# Nanobody substitutions against a Capnocytophaga cupin

The target is a cupin from Capnocytophaga: MMTASMLKDVTYKDDKPNVEVILETEFTKEVRIAFKEGQIMKRHKAPRAIVVQVLEGKINFEVGETIYQLNKGDFITLKATIVHELKALENSVVRLSLSKYETQEIEKSKK

Starting nanobody (numbered sequentially): EVQLVESGGGLVQAGDSLRLSCTASGRPLSRLLVAWFRQAPGKEREFVSVIQSGVSLIDYADSVRGRFSISADSAKNTVYLQMNSLKPEDTAVYYCAVPRRISLSSIRDPSKYDHWGQGTQVTVSS

Backbone model:
């Protein structure tokens, strides 16, 4: 059993969001992203599916041409390789859970 | 700029099925959140269903859950609304719409949507 906290000892950077791996398991990598108000995690994509959850604050989450405004407790999931961007509307703490498994079985068998 | 065109409406009897289509020009629907709304005469527009493929988002109004099914075909740049077990209460003009910016708590609010199709009439006789 491993335990960790996304909300203990949060530190921020002045020039960019502070990205830290908090816990890594056999099936996920659990990443904390701490944003000061106005900071942007610019357009990027993950190699595998992710869950992004706002633990504190408020985030504009852009996918494609739609901006989703996520509040505390809201979460969103993305398939692998979908381009996205995050902008903090206030000081925010975000959990990013990156899957360590491919979803090939689902993509091939159901399409 | 995006243009949305609904099709597939018509006159059917209660219990029948229809499939509506929302086709976009100018921009890929796979990059957009697409919702269906409907408006009966003398009533306000009400939420029916929503889809966004990239974020695994699908939702339905309670009144249609289990009877209606939303899907997308990126190759045809089309979103479908399969309407099964139709009731006279489903009679309305059906619109597809997309927003530019939206919160998760506002997805069902028609005032938060920026682009609308012209609508397609669905009439269900008893």
């Amino acid at each position: 059993m491993m335990t960790a906290s996304m909300l203990k000892d949060v530190t921020y950077k002045d020039d960019k969001p502070n990205v830290e791996v908090i816990l890594e398991t056999e099936f996920t990598k659990e990443v904390r992203i701490a944003f000061k108000e106005g900071q942007i995690m610019k357009r990027h994509k993950a190699p595998r599916a992710i869950v992004v959850q706002v633990l504190e604050g408020k985030i504009n989450f852009e996918v494609g041409e739609t901006i989703y405004q996520l509040n505390k407790g809201d979460f969103i999931t993305l398939k692998a390789t979908i381009v996205h961007e995050l902008k903090a509307l206030e000081n925010s703490v975000v959990r990013l859970s990156l899957s360590k498994y491919e979803t090939q079985e689902i993509e091939k068998s159901k399409k | 700029e995006v243009q949305l065109v609904e099709s597939g409406g018509g006159l059917v009897q209660a219990g029948d099925s229809l499939r509506l289509s929302c086709t976009a020009s100018g921009r890929p629907l796979s990059r957009l959140l697409v919702a269906w709304f409907r408006q009966a005469p003398g009533k306000e527009r009400e939420f029916v269903s929503v889809i966004q493929s990239g974020v695994s988002l699908i939702d339905y109004a309670d009144s249609v859950r289990g009877r209606f099914s939303i899907s997308a075909d990126s190759a045809k740049n089309t979103v479908y609304l399969q309407m099964n077990s139709l009731k006279p209460e489903d009679t309305a003009v059906y619109y597809c719409a997309v927003p530019r910016r939206i919160s998760l708590s506002s997805i069902r609010d028609p005032s938060k949507y920026d682009h609308w199709g012209q609508g397609t009439q669905v009439t269900v006789s008893s």

All structures and binding effects here are computed, and none has been measured.

## L33F/V55I/L104F

The binder's Leu33 contacts target Thr66 and Tyr68, Val55 rests on target Val63, Ile76 and Leu78, and Leu104 meets target Leu70 and Asp74. Computed binding goes down relative to the starting design, which remains the incumbent. The mutant cannot be placed reliably, so crowding by three larger side chains is only a possibility.

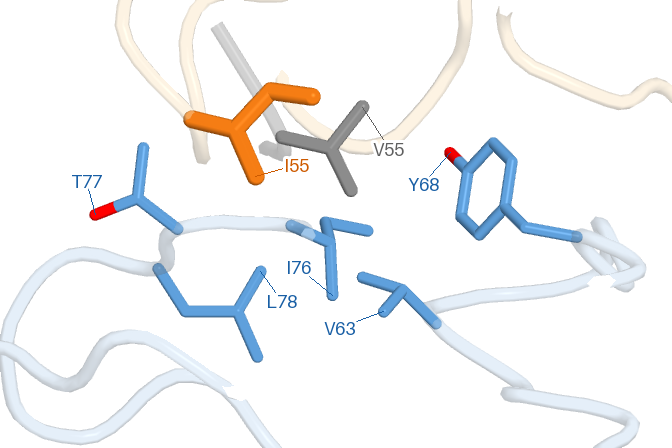
V55I beside target Val63, Tyr68, Ile76 and Leu78, with the old side chain gray, the new one orange and target residues blue. Throughout, dashed lines are the polar contacts of just the one model drawn; the text follows the consensus of the predictions, so the two can differ.

## L33V/S56G/R100K

Leu33 changes along with Ser56, which grazes target Thr77 and Lys79, and Arg100, which pairs backbones with target Ile67. The calculation disfavors this mutant. Its position on the target is uncertain, leaving no contacts to explain the loss.

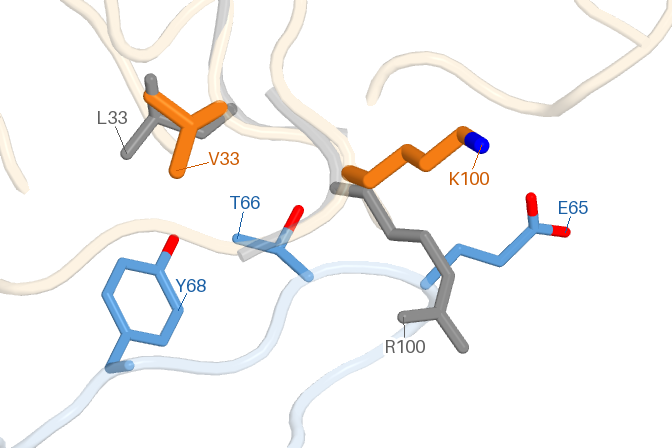
R100K and L33V laid onto the incumbent's pose, near target Glu65, Thr66 and Tyr68.

## R27Q/R100P

Arg27 forms a salt bridge with target Glu65, and Arg100 has its backbone hydrogen bond to target Ile67. The pair of substitutions is predicted to impair binding. No dependable complex emerges, but glutamine lacks the charge for a salt bridge and proline lacks a backbone NH, and either could matter.

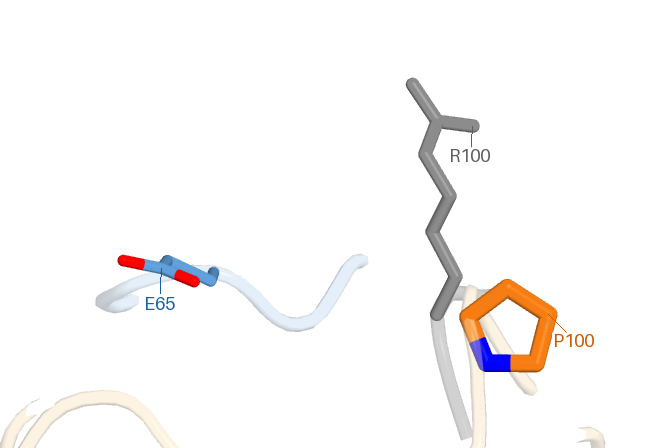
R100P laid onto the incumbent's pose, near target Glu65.

## S56T/P99Y

Ser56 lightly contacts target Thr77 and Lys79, as Pro99 does target Thr66. The mutant comes out behind in the prediction. Its binding geometry is unresolved, though losing proline's rigidity might loosen CDR3.

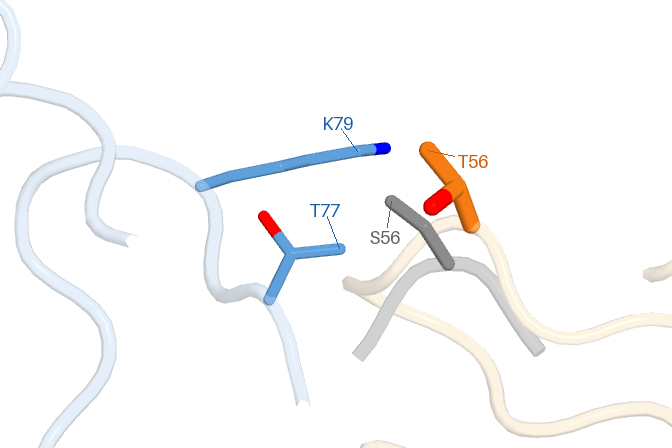
S56T laid onto the incumbent's pose, near target Thr77 and Lys79.

## L33A/V55I

Leu33 lies against target Tyr68, and Val55 against target Val63, Ile76 and Leu78. Computed binding falls. Alanine may be too short to reach the tyrosine, although there is no trustworthy pose to show it.

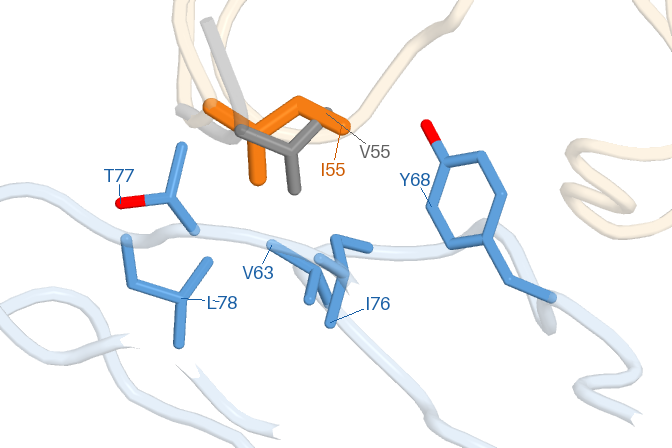
V55I laid onto the incumbent's pose, among target Val63, Tyr68, Ile76 and Leu78.

## L33I/L57H

Leu33 touches target Thr66 and Tyr68, whereas Leu57 has no consistent partner. This combination is disfavored by the calculation and yields no reliable complex. Every replacement of Leu33 so far has lost, suggesting that leucine's shape matters, but none was made alone.

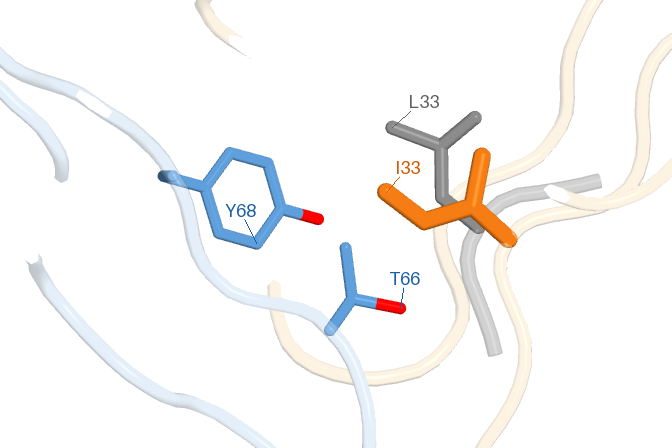
L33I beside target Thr66 and Tyr68.

## R31K/I102H

Arg31 contacts target Gly64 and holds target Glu65 by a salt bridge and a backbone hydrogen bond. Ile102 pairs backbones with target Ile67 and Gln69 and leans on Tyr68 between them. The prediction puts the mutant behind. Its placement is uncertain, but polar histidine may suit the tyrosine ring less well than isoleucine does.

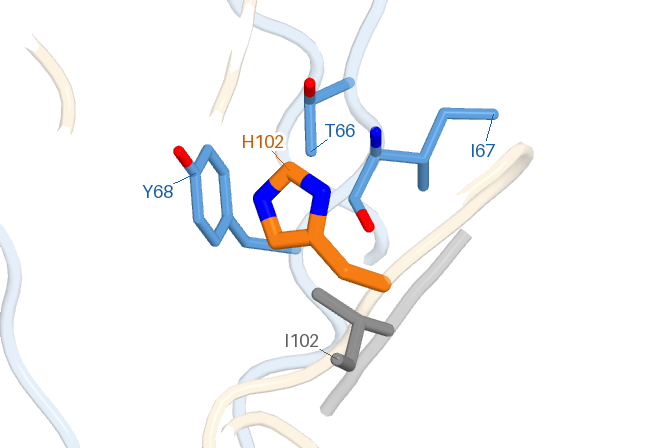
I102H laid onto the incumbent's pose, near target Thr66, Ile67 and Tyr68.

## L32Y/G54L

Leu32 in CDR1 only brushes target Glu65 and Thr66, and Gly54 in CDR2 skims target Thr77, Leu78, Lys79 and Ile82. Computed binding goes up sharply, and this mutant becomes the incumbent.

Tyr32 now lies against target Glu65, and Leu54 against target Val63 and Ile82. The binder's Arg100 gains a salt bridge to target Glu62 and a hydrogen bond to the backbone of target Glu65, while the binder's Arg27 stops packing against that residue. The gain probably comes from larger side chains covering surface that was scarcely used, though their separate shares are unknown.

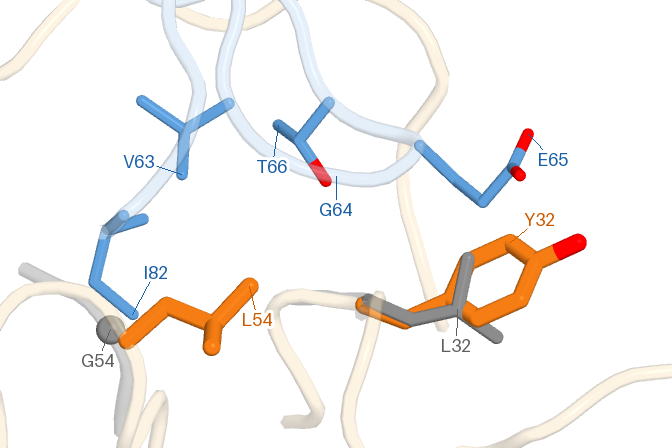
G54L and L32Y beside target Val63, Glu65 and Ile82.

## Y32M/L54V/S103L

Tyr32 contacts target Glu65, Leu54 covers target Val63 and Ile82, and Ser103 just reaches target Gln69. The substitutions are predicted to impair binding. Met32 keeps its partner and Leu103 settles against target Gln69, but Val54 meets target Gly64 instead, and the binder's Val55 leaves target Ile76 and Leu78. Lost hydrophobic packing plausibly outweighs the new contacts.

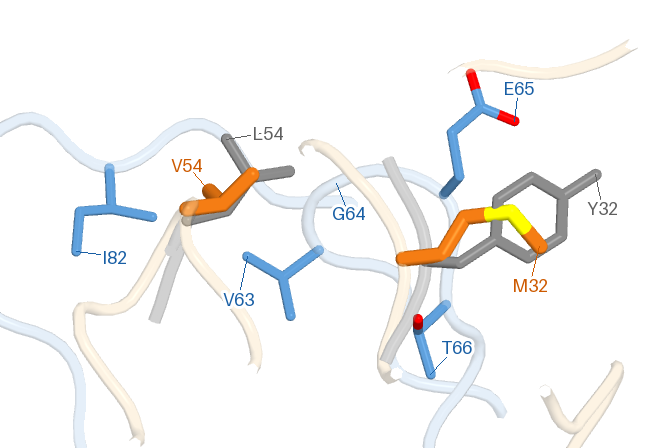
L54V and Y32M near target Val63, Gly64, Glu65 and Ile82, with the old binder laid onto the new pose.

## P99L/S103F

Pro99 has marginal contact with target Glu65 and Thr66, as Ser103 has with target Gln69. The calculation strongly disfavors the mutant. No clear pose results, so added bulk and a more flexible CDR3 remain conjectures.

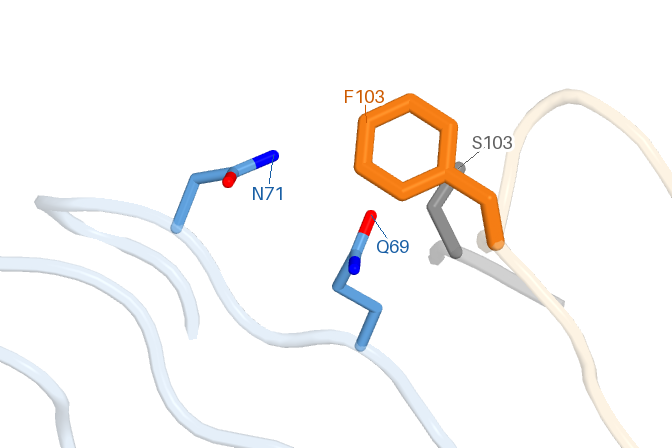
S103F beside target Gln69 and Asn71.

## V55I/R100V

Val55 contacts target Val63, Ile76 and Leu78 and makes a backbone hydrogen bond to target Thr77. Arg100 engages target Glu62, Glu65 and Ile67. This mutant comes out ahead in the prediction and is carried forward.

Ile55 sits against target Tyr68 and Ile76, while Val100 retains only the backbone pairing with target Ile67. The arginine's salt bridge thus appears dispensable. Valine favors extended backbones and may steady that pairing, but neither substitution is isolated.

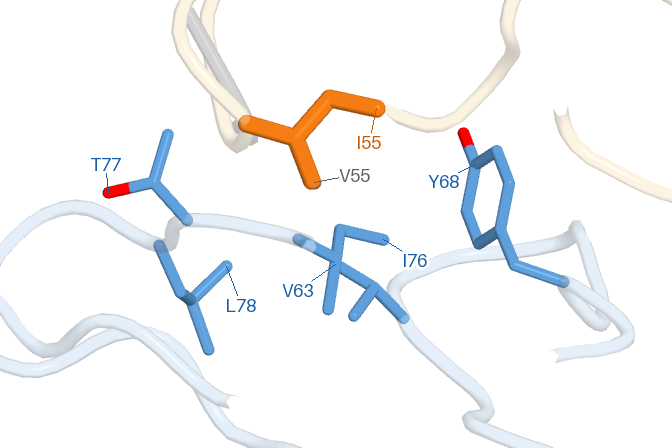
V55I among target Val63, Tyr68, Ile76 and Leu78.

## Y32L/S56T/S103D

Tyr32 rests on target Glu65, Ser56 grazes target Thr77 and Lys79, and Ser103 grazes target Gln69. Computed binding drops steeply. Leu32 hardly reaches the glutamate, Thr56 stays peripheral, and Asp103 presses against target Gln69. Lost tyrosine packing or a partly buried charge may be responsible, despite a renewed salt bridge from binder Arg27 to target Glu65.

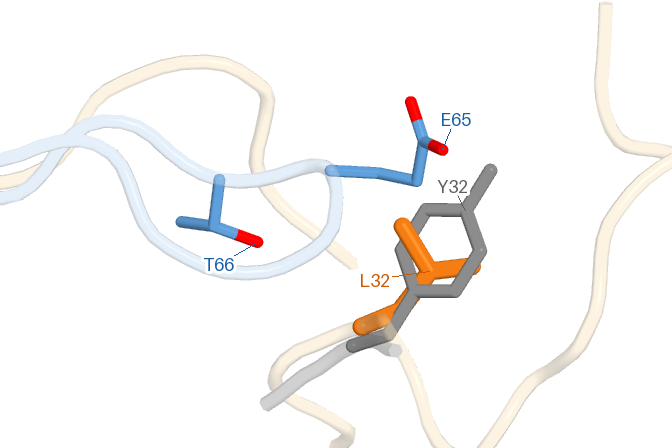
Y32L beside target Glu65 and Thr66.

## I55M/P99V/I102F

Ile55 and Ile102 both contact target Tyr68, while Pro99 skims target Glu65 and Thr66. The mutant finishes far behind in the prediction. It has no dependable pose, but the space around the tyrosine may prefer compact, branched side chains.

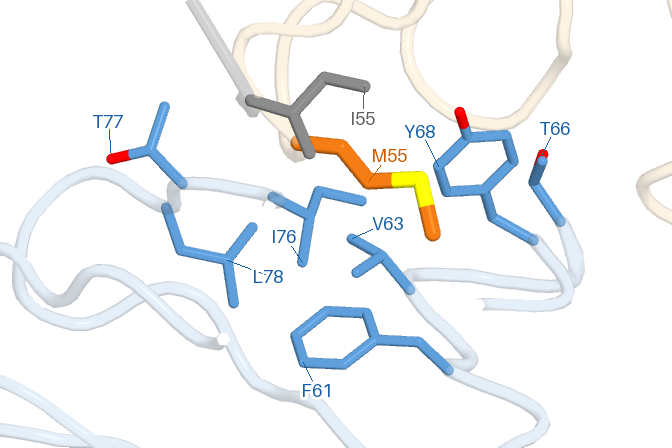
I55M among target Phe61, Val63, Tyr68, Ile76 and Leu78.

## Q52L/I55V/L104T

Gln52 brushes target Tyr68, Ile55 contacts target Tyr68 and Ile76, and Leu104 meets target Leu70. These changes are predicted to impair binding severely. The complex is poorly defined, though short, polar threonine would plausibly cover the target's leucine less well.

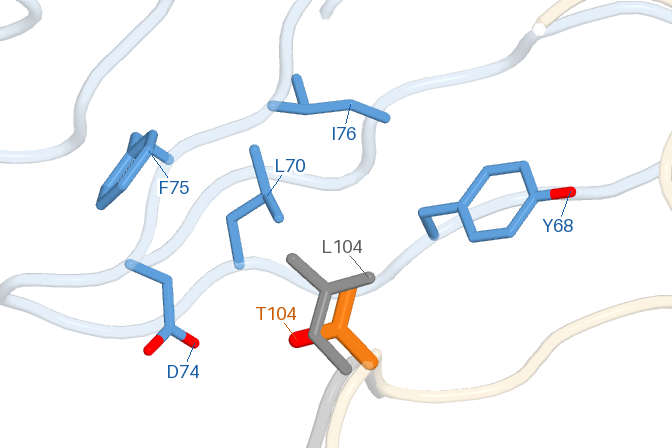
L104T near target Tyr68, Leu70 and Asp74.

## Q52D/I55V/R101S

Gln52 and Ile55, both beside target Tyr68, change here with Arg101, which lies along target Ile67 and Gln69. The calculation favors the mutant, making it the incumbent.

Asp52 hydrogen-bonds to target Tyr68, and Val55 contacts target Tyr68, Ile76 and Leu78. Ser101 stays against target Ile67 and hydrogen-bonds to target Gln69. The binder's Leu33 also recovers a backbone hydrogen bond to target Thr66, lost with V55I/R100V. Short polar side chains seem well placed at 52 and 101, although the gain belongs to the set.

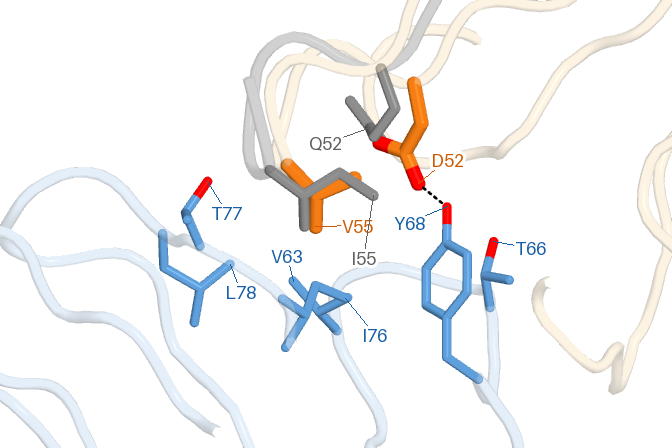
I55V and Q52D near target Tyr68, Ile76 and Leu78.

## D52Q/L54G

Asp52 hydrogen-bonds to target Tyr68, and Leu54 covers target Val63 and Ile82. Restoring the starting residues sends computed binding far down. Gln52 only skims the tyrosine, and the binder's Val55 and Leu104 lose their packing against it. Gly54 gains a backbone hydrogen bond with target Lys79, apparently too little to replace these contacts and the leucine's.

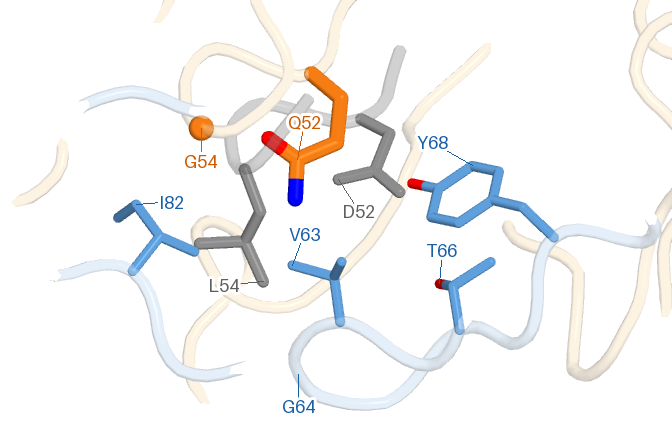
L54G and D52Q near target Val63, Tyr68 and Ile82.

## R31Q/L104Y

Arg31 forms a salt bridge with target Glu65 but also sits near the like-charged target Arg43. Leu104 contacts target Tyr68, Leu70 and Asp74. The mutant is heavily disfavored by the calculation. Gln31 keeps the backbone hydrogen bond without the salt bridge, Tyr104 finds no stable contact, and the binder shifts. Both the lost charge and an ill-fitting ring may contribute.

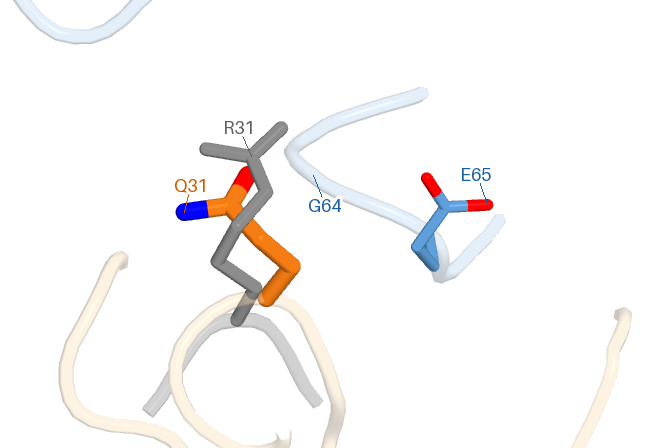
R31Q beside target Gly64 and Glu65.

## R27K/D52P

Arg27 now only grazes target Glu65, while Asp52 hydrogen-bonds to target Tyr68. The prediction places this mutant far behind. Lys27 remains peripheral, Pro52 cannot form the hydrogen bond, and the binder's Leu104 loses its packing against the tyrosine. Position 52 is the likelier cause, though it is not tested alone.

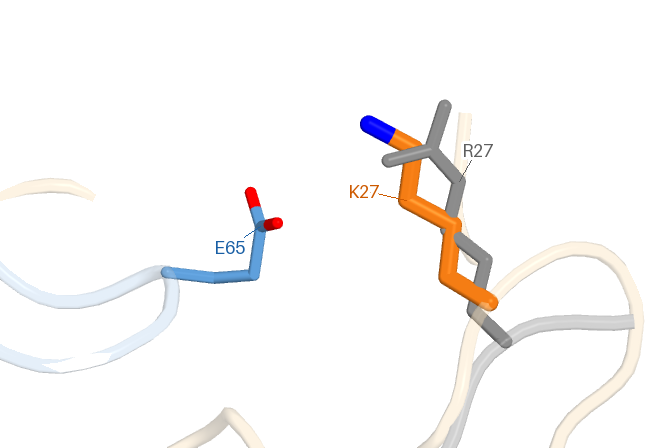
R27K beside target Glu65.

## L32Y/Q52D/G54L/R100V/R101S

The best design carries these five substitutions, with position 55 back at valine. Its computed binding is far above that of the start, and its interface is predicted with confidence.

Final sequence: EVQLVESGGGLVQAGDSLRLSCTASGRPLSRYLVAWFRQAPGKEREFVSVIDSLVSLIDYADSVRGRFSISADSAKNTVYLQMNSLKPEDTAVYYCAVPVSISLSSIRDPSKYDHWGQGTQVTVSS

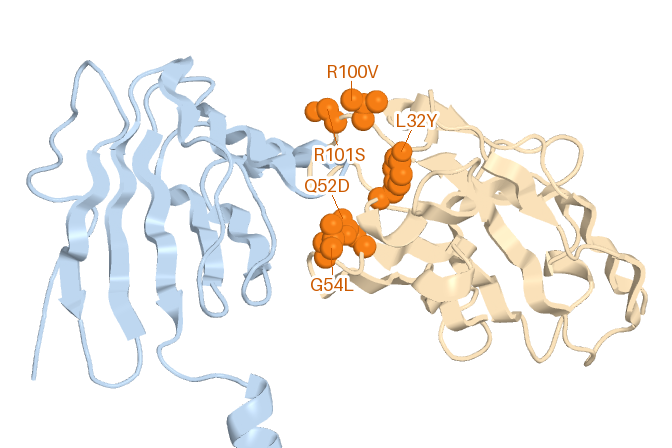
The whole final complex, with the target pale blue, the binder pale orange and side chains that differ from the start as orange spheres.

## What the predictions favor

The predictions favor a binder whose CDR3 pairs backbones with the target strand at Ile67 and Gln69, here through Val100 and Ile102, with a small polar Ser101 between them. Target Tyr68 is the hub, surrounded by the binder's aliphatic Leu33, Val55, Ile102 and Leu104 and hydrogen-bonded by its Asp52.

In CDR2, the preferred side chains are leucine at 54 to cover target Val63 and Ile82, and valine or isoleucine at 55 against target Ile76. In CDR1, a positive Arg31 and an aromatic Tyr32 engage target Glu65.

The calculation disfavors mutants that shrink binder positions 32 or 54, replace the binder's Arg31, Leu33, Asp52, Pro99 or Leu104, put a ring at 102, or enlarge its Ser103. Because every mutant combines substitutions, each of these preferences is an inference.